Designing a minibinder for a helical site on ATP synthase subunit delta

The chemical problem at this site is how to cover a strip of leucine, isoleucine and phenylalanine side chains while accommodating the charged groups around it. Burying hydrocarbon is favorable, but taking water away from a lysine or glutamate is costly unless the binder supplies a polar partner. The target is ATP synthase subunit delta from Marinimicrobia bacterium, and the binder has 64 residues.

Target sequence: MQSQINKYYNTLFNLCVKHYNLELIANELKFVKYLIRRESSFRLLFDSKKLTDENKCLIIKNTLNEFHDIVREFLCIIIINKKTKSLLEIINKFLNLADKELGKNKIEIYTADEVPTKDLEKLFQSLNLEIKIKIDKSLIGGIKIKHENKIFDNSIQYQLNQLKKTLHNL

Starting binder: NDIEELVEKWDPEELLMNGFALYPELKAKGKPVSEDIMKEMREAMQRDDGEALRRLFRELLKIQ

Predicted structure:
Amino acid sequence: MQSQINKYYNTLFNLCVKHYNLELIANELKFVKYLIRRESSFRLLFDSKKLTDENKCLIIKNTLNEFHDIVREFLCIIIINKKTKSLLEIINKFLNLADKELGKNKIEIYTADEVPTKDLEKLFQSLNLEIKIKIDKSLIGGIKIKHENKIFDNSIQYQLNQLKKTLHNL
Amino acid sequence: NDIEELVEKWDPEELLMNGFALYPELKAKGKPVSEDIMKEMREAMQRDDGEALRRLFRELLKIQ
């Protein structure tokens, strides 16, 4: 079962990384997931045995007419290849890959108070990283740096040196 | 060549999925690919027409 769906979400992911807006496509698939969970008529579209697969595709393309063509075609491929029972799993696996990829270039810095950030910004810009600074007053001094769900805490010079080594090896 | 050996081995599901891998890439590169080719491949899949799927995929390869 797992190996049967791997090609579907990996193919879409690779297309997005190479040629398309990954964040846009991920947001559109999040909305498809929302519709499947909230709208029984939309969910029934994928599960119906009374509609032909091509009629399902026509309904998808009309209902999601503002969506990117690649998303609409992908949903049609899943219908035609009879993978509709795995659709939510395929979307979730794709979104996990997308979240990981979109987070590779992002650093979140948490501090209790205002911190002089220019040296940190200069360092991370030299590594091609996007910085978001957030105030977290629950911190008792110091700084937290979060990247790819890894958290670097305490001794800022030591932690920045370890983070820099980790990001250099990406 | 190796791609022609793979095309001969692929079943209809693989042919359709690999067409979906190639067609959007060709479109992104600005190649002159028919707007209807994915529809034709879906229709061939619904007929269980593996030879039509194989022919349509080869059309994509010629454009590449």

All structures and binding outcomes here are computed predictions, and none is measured.

In the starting model, the binder's second helix lays Leu16, Met17, Phe20 and Pro24 along the strip, with Glu13 meeting polar target residues at one end. Its third helix brings Met38, Arg42, Met45 and Gln46 against the flank formed by target Glu54, Glu73 and Ile80. Each variant is made from, and compared with, the best design so far, which I call the baseline.

1. Lysine in place of binder Met38 sends predicted affinity sharply down. The methionine lies against target Glu73, so a salt bridge might look plausible, but the variant yields no reliable bound arrangement. One possible reason is that the position is too sheltered for a charge, although there are no new contacts to check this against. Met38 stays.

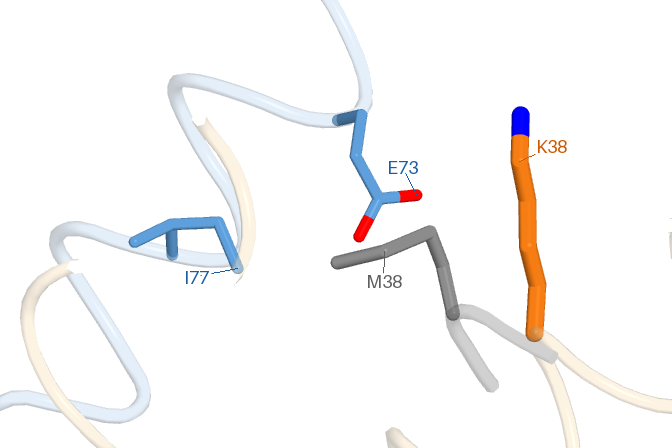
Lysine in place of binder Met38, overlaid on the baseline pose near target Glu73 and Ile77, with the old side chain gray, the new one orange and target residues blue. In every panel, a dashed line is a polar contact in that particular model; the text goes by what most predictions agree on, which may be fewer bonds.

2. Glycine in place of binder Leu16 is a large loss for predicted binding. Leucine covers target Ile77 and Ile80, whereas glycine makes no lasting contact, and binder Arg42 also loses its salt bridge to target Glu54. Binder Met45 now reaches Ile77, evidently without making up the difference. Glycine probably costs both hydrophobic burial and helix stability, and the baseline is unchanged.

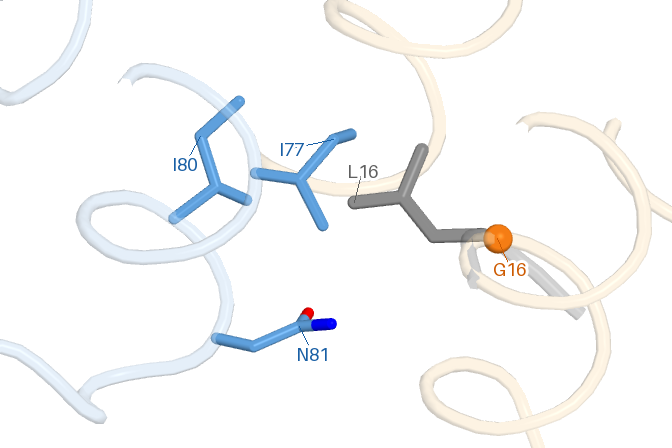
Glycine in place of binder Leu16, with target Ile77, Ile80 and Asn81.

3. With phenylalanine in place of binder Leu16 and tryptophan in place of Phe20, the variant performs worse than the baseline in the prediction. Phe16 keeps target Ile77 but gives up Ile80. Trp20 retains the old ring's partners and adds a hydrogen bond to target Glu73, while binder Pro24 stops packing against target Tyr20 and Ile70. The bigger rings may disturb how the helix sits, but neither can be blamed alone. Both are dropped.

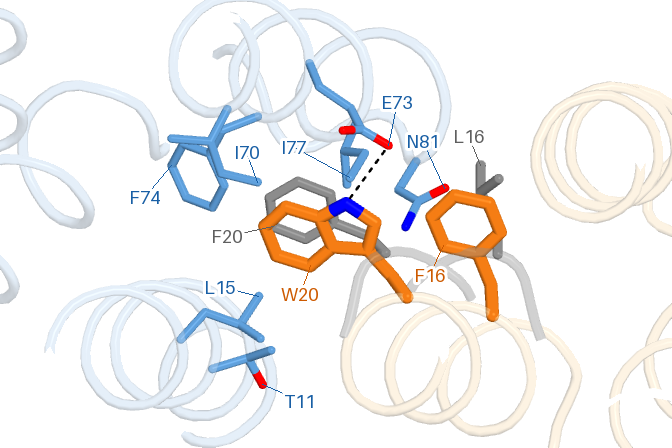
Phenylalanine in place of binder Leu16 and tryptophan in place of Phe20, with target residues including Leu15, Glu73, Phe74 and Ile77.

4. With glutamine in place of binder Lys27 and serine in place of Met45, the variant is predicted to bind about as well as the baseline. Lys27 only grazes target Tyr20, and glutamine finds no regular partner. Met45 rests on target Ile80, while serine just brushes Ile80 and Asn81, and binder Arg42 gains packing against target Glu73. The mutations could each be harmless or could cancel out. Neither is kept.

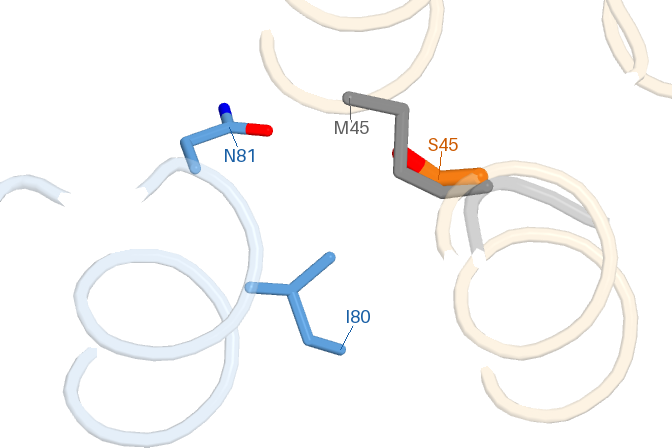
Serine in place of binder Met45, with target Ile80 and Asn81.

5. With alanine in place of binder Met45, computed affinity appears higher than the baseline's. Alanine keeps only a glancing contact with target Ile80, and binder Arg42 again settles against target Glu73. That shift also occurs in the serine variant, so it does not explain the gain by itself. Alanine favors helices more than serine does and has less flexibility to lose than methionine, which may be its advantage. This variant becomes the baseline.

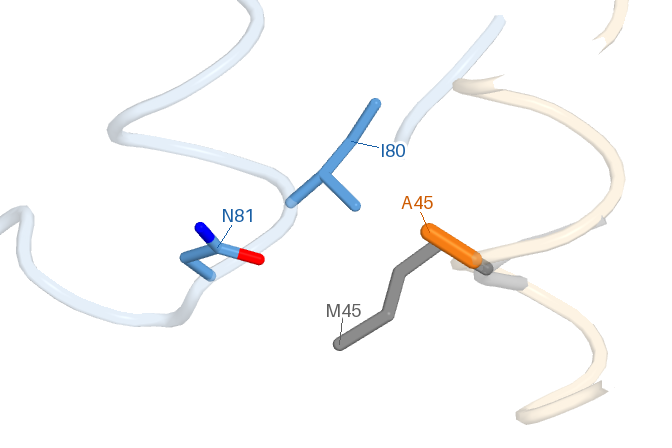
Alanine in place of binder Met45, with target Ile80 and Asn81.

6. Leucine in place of binder Phe20, together with tryptophan in place of Glu25, takes predicted affinity far down. In the baseline, Phe20 nestles among target Leu12, Leu15, Glu73, Phe74 and Ile77, and Glu25 leans on target His19. The variant cannot be placed on the target with confidence. Leucine may underfill the central pocket, but the bulky tryptophan could also be responsible. Neither is carried forward.

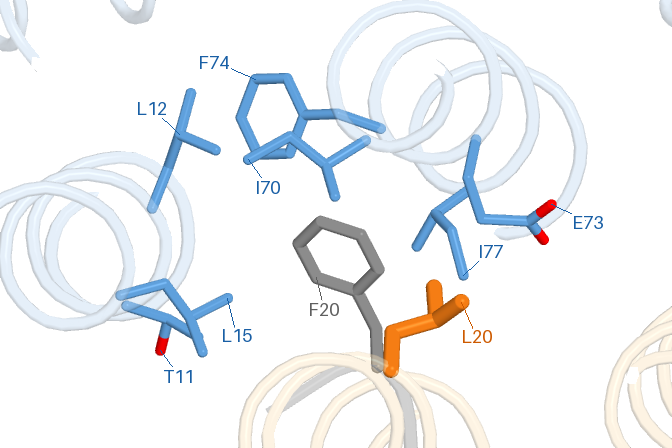
Leucine in place of binder Phe20, overlaid on the baseline pose among target residues including Leu12, Leu15, Phe74 and Ile77.

7. Tryptophan in place of binder Asn18, with valine in place of Pro24, is a loss for modelled binding. Position 18 trades a hydrogen bond to target Lys7 for packing against target Thr11. Valine keeps proline's contacts with target Leu15, Tyr20 and Ile70. Elsewhere, binder Lys27 gains a salt bridge to target Asp69, but several contacts disappear, including that of binder Phe20 with target Leu15. Valine's branching suits helices poorly and tryptophan may shift the fit, though their effects cannot be separated. The baseline stands.

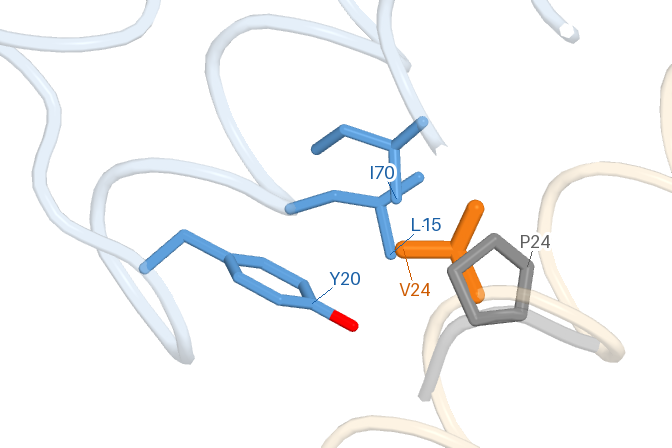
Valine in place of binder Pro24, with target Leu15, Tyr20 and Ile70.

8. With glutamine in place of binder Arg42, the variant is predicted to perform worse against the target. Arginine forms salt bridges with target Glu54 and Glu73, despite the like charge of target Lys61 nearby. Glutamine still touches target Ile80 and hydrogen bonds to Glu73, but cannot form either ion pair. The attraction to the glutamates seems to outweigh any repulsion from the lysine, and Arg42 stays.

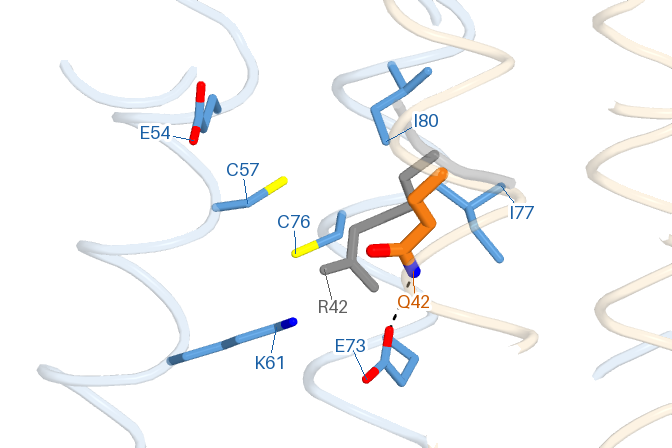
Glutamine in place of binder Arg42, with target residues including Glu54, Lys61, Glu73 and Ile80.

9. With leucine in place of binder Glu13, the variant is expected to be a far weaker binder than the baseline. Glu13 hydrogen bonds to target Tyr8, pairs with target Lys83, and meets target Asn81 through both packing and a backbone hydrogen bond. With leucine, no dependable complex emerges. A hydrocarbon side chain cannot replace the carboxylate's polar bonds, which probably anchor this end of the helix. The mutation is dropped.

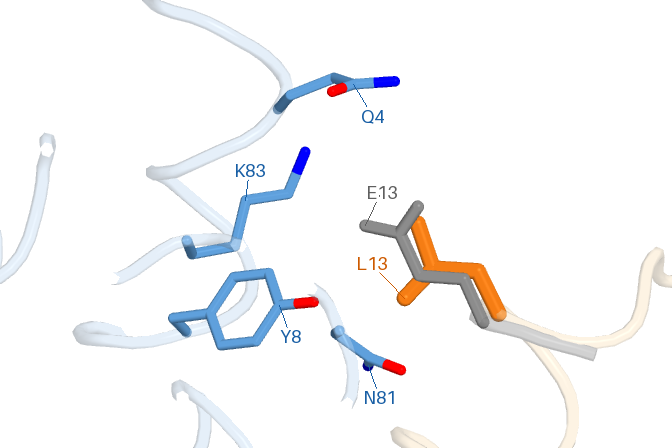
Leucine in place of binder Glu13, overlaid on the baseline pose beside target Gln4, Tyr8, Asn81 and Lys83.

10. With tryptophan in place of binder Glu13, predicted affinity looks far lower than the baseline's. An indole could in principle stack on target Tyr8 or lie against target Lys83, but the binding geometry is again uncertain. Two hydrophobic residues of different shapes now give the same result, suggesting that this spot needs glutamate's charge and hydrogen bonding. Glu13 stays.

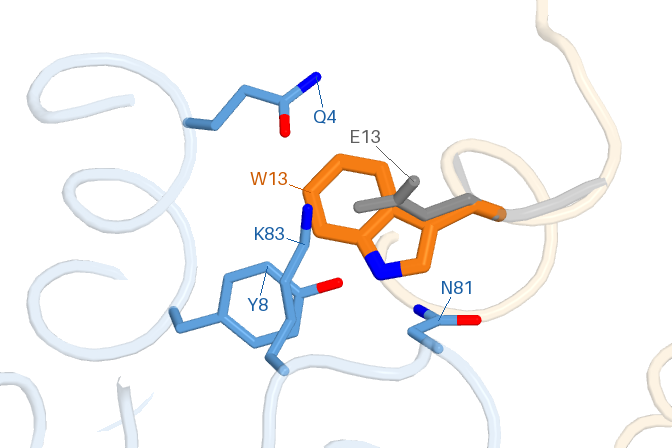
Tryptophan in place of binder Glu13, overlaid on the baseline pose beside target Gln4, Tyr8, Asn81 and Lys83.

11. Glutamine in place of binder Asn18, with methionine in place of Pro24, moves predicted affinity up. Met24 keeps the contacts with target Leu15, Tyr20 and Ile70, including the backbone hydrogen bond to Tyr20, and extends to target Glu73. Gln18 has no consistent partner, but binder Glu14 takes over target Lys7 with a salt bridge. Binder Phe20 exchanges target Leu12 for Ile70, and binder Lys27 pairs with target Asp69, as it also does in the valine variant. Flexible, helix-friendly methionine plausibly fits better than proline or valine, but the gain belongs to the two mutations together. Both enter the baseline.

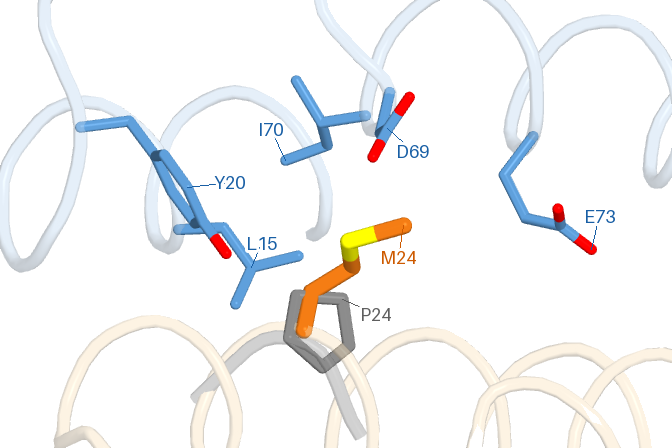
Methionine in place of binder Pro24, with target Leu15, Tyr20, Asp69, Ile70 and Glu73.

12. Aspartate in place of binder Glu14 is neutral for predicted binding. Both acids form a salt bridge with target Lys7, whose long, flexible side chain can presumably accommodate the shorter partner. The baseline keeps Glu14.

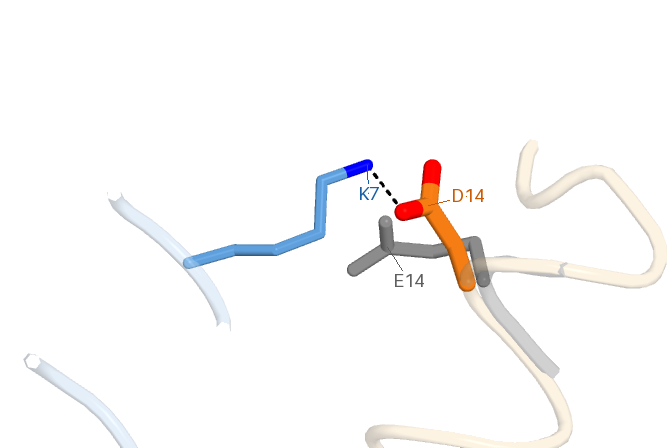
Aspartate in place of binder Glu14, with target Lys7.

13. With glutamine in place of binder Glu35 and isoleucine in place of Gln46, modelled performance is on par with the baseline. Gln35 removes a negative charge near target Asp69 and makes no lasting contact. Ile46 still touches target Asp53 and Ile80, but replaces a hydrogen bond to target Glu54 with packing. Binder Arg42 picks up target Cys76 while losing its bridge to Glu54 and its packing against target Glu73. Gains and losses may balance, and neither mutation is kept.

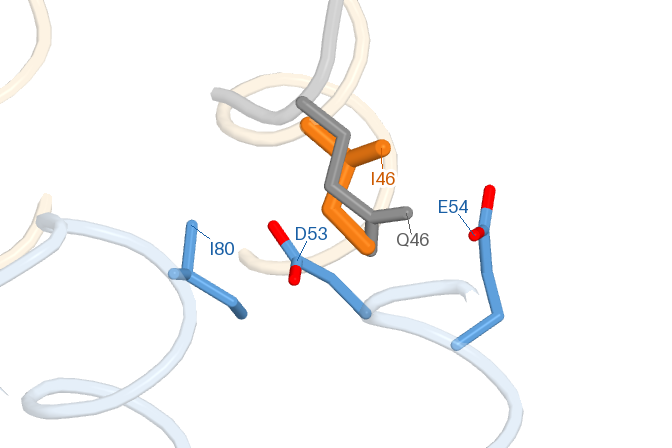
Isoleucine in place of binder Gln46 in the double variant, with target Asp53, Glu54 and Ile80.

14. Isoleucine in place of binder Gln46, on its own, is predicted to give about as good a binder as the baseline. The same trade of polar bonds for packing occurs at target Glu54. Comparison with the previous variant suggests that neutralizing binder Glu35 contributes little, perhaps because water screens its repulsion with target Asp69. Gln46 stays.

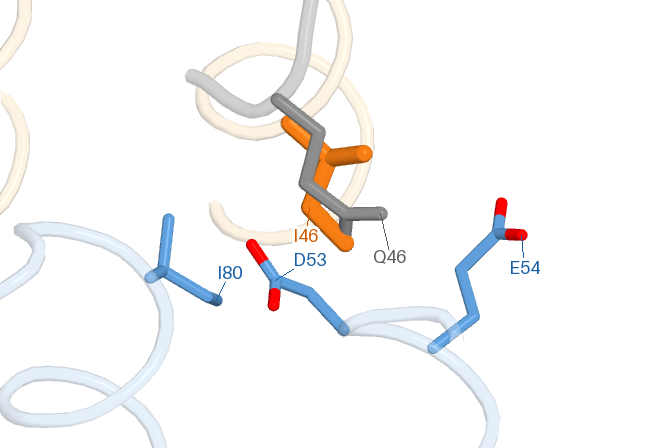
Isoleucine in place of binder Gln46 alone, with target Asp53, Glu54 and Ile80.

15. With alanine in place of binder Glu40 and leucine in place of Met41, computed affinity seems about the same. Neither position on the third helix steadily engages the target before or after, which fits the outcome. Binder Arg42 loses its packing against target Glu73 at no evident cost. The baseline is unchanged.

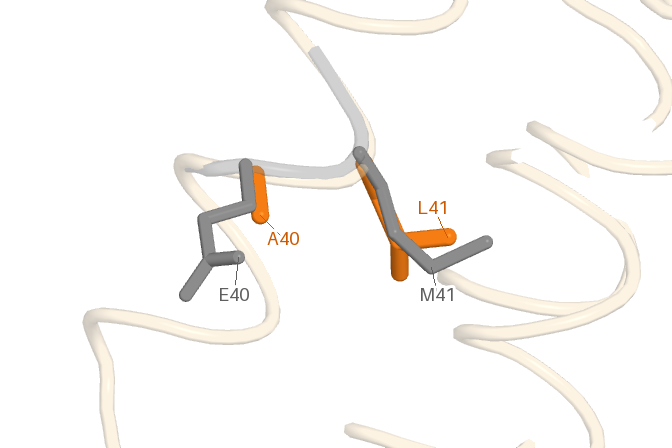
Alanine in place of binder Glu40 and leucine in place of Met41, with no target residue near enough to show.

16. Tyrosine in place of binder Phe20 leaves predicted affinity essentially flat. The ring still sits against target Leu15, Glu73, Phe74 and Ile77, while packing against target Ile70 gives way to a hydrogen bond with its backbone. Binder Met24 also reaches target Asp69. The new bond may only repay the cost of taking the hydroxyl out of water. Phe20 stays.

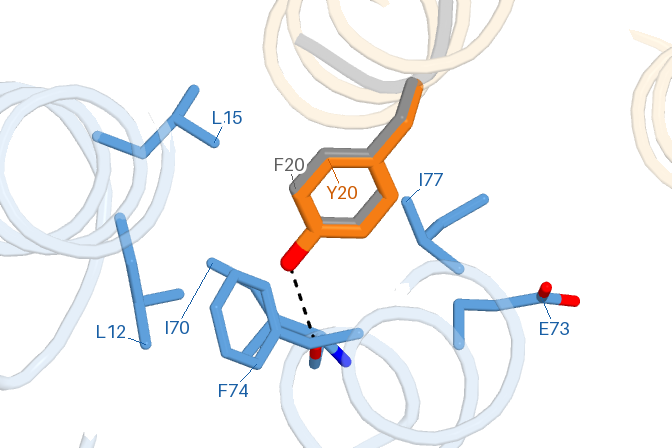
Tyrosine in place of binder Phe20, with target Leu12, Leu15, Ile70, Glu73, Phe74 and Ile77.

The best design overall is variant 11, with glutamine in place of Asn18, methionine in place of Pro24 and alanine in place of Met45. It is predicted to bind far better than the starting design, and its interface is modelled with confidence.

Final binder: NDIEELVEKWDPEELLMQGFALYMELKAKGKPVSEDIMKEMREAAQRDDGEALRRLFRELLKIQ

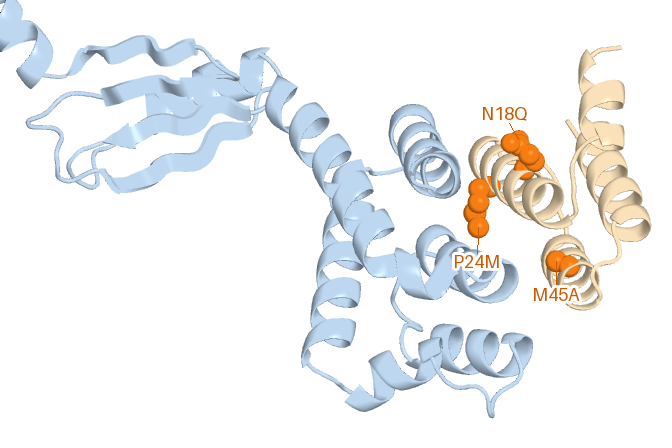
The final complex, with the target pale blue, the binder pale orange and side chains that differ from the start as orange spheres.

For this target, the predictions favor a hydrophobic face on the binder's second helix. That means leucine at 16 over target Ile77 and Ile80, phenylalanine or tyrosine at 20 in the central pocket, and methionine at 24 beside target Leu15, Tyr20 and Ile70, the last tested only alongside glutamine at 18. Around that face they favor complementary charges: glutamate at 13 for target Tyr8 and Lys83, and arginine at 42 for target Glu54 and Glu73. Either acid at 14 can pair with target Lys7. On the third helix, alanine is preferred at 45 and methionine over lysine at 38, while 35, 40, 41 and 46 tolerate the mutations tried.

The predictions argue against hydrophobic replacements for binder Glu13, glycine at 16 and removing the charge at 42. They also disfavor three pairs whose members are untested alone: larger aromatics at 16 and 20, leucine at 20 with tryptophan at 25, and tryptophan at 18 with valine at 24.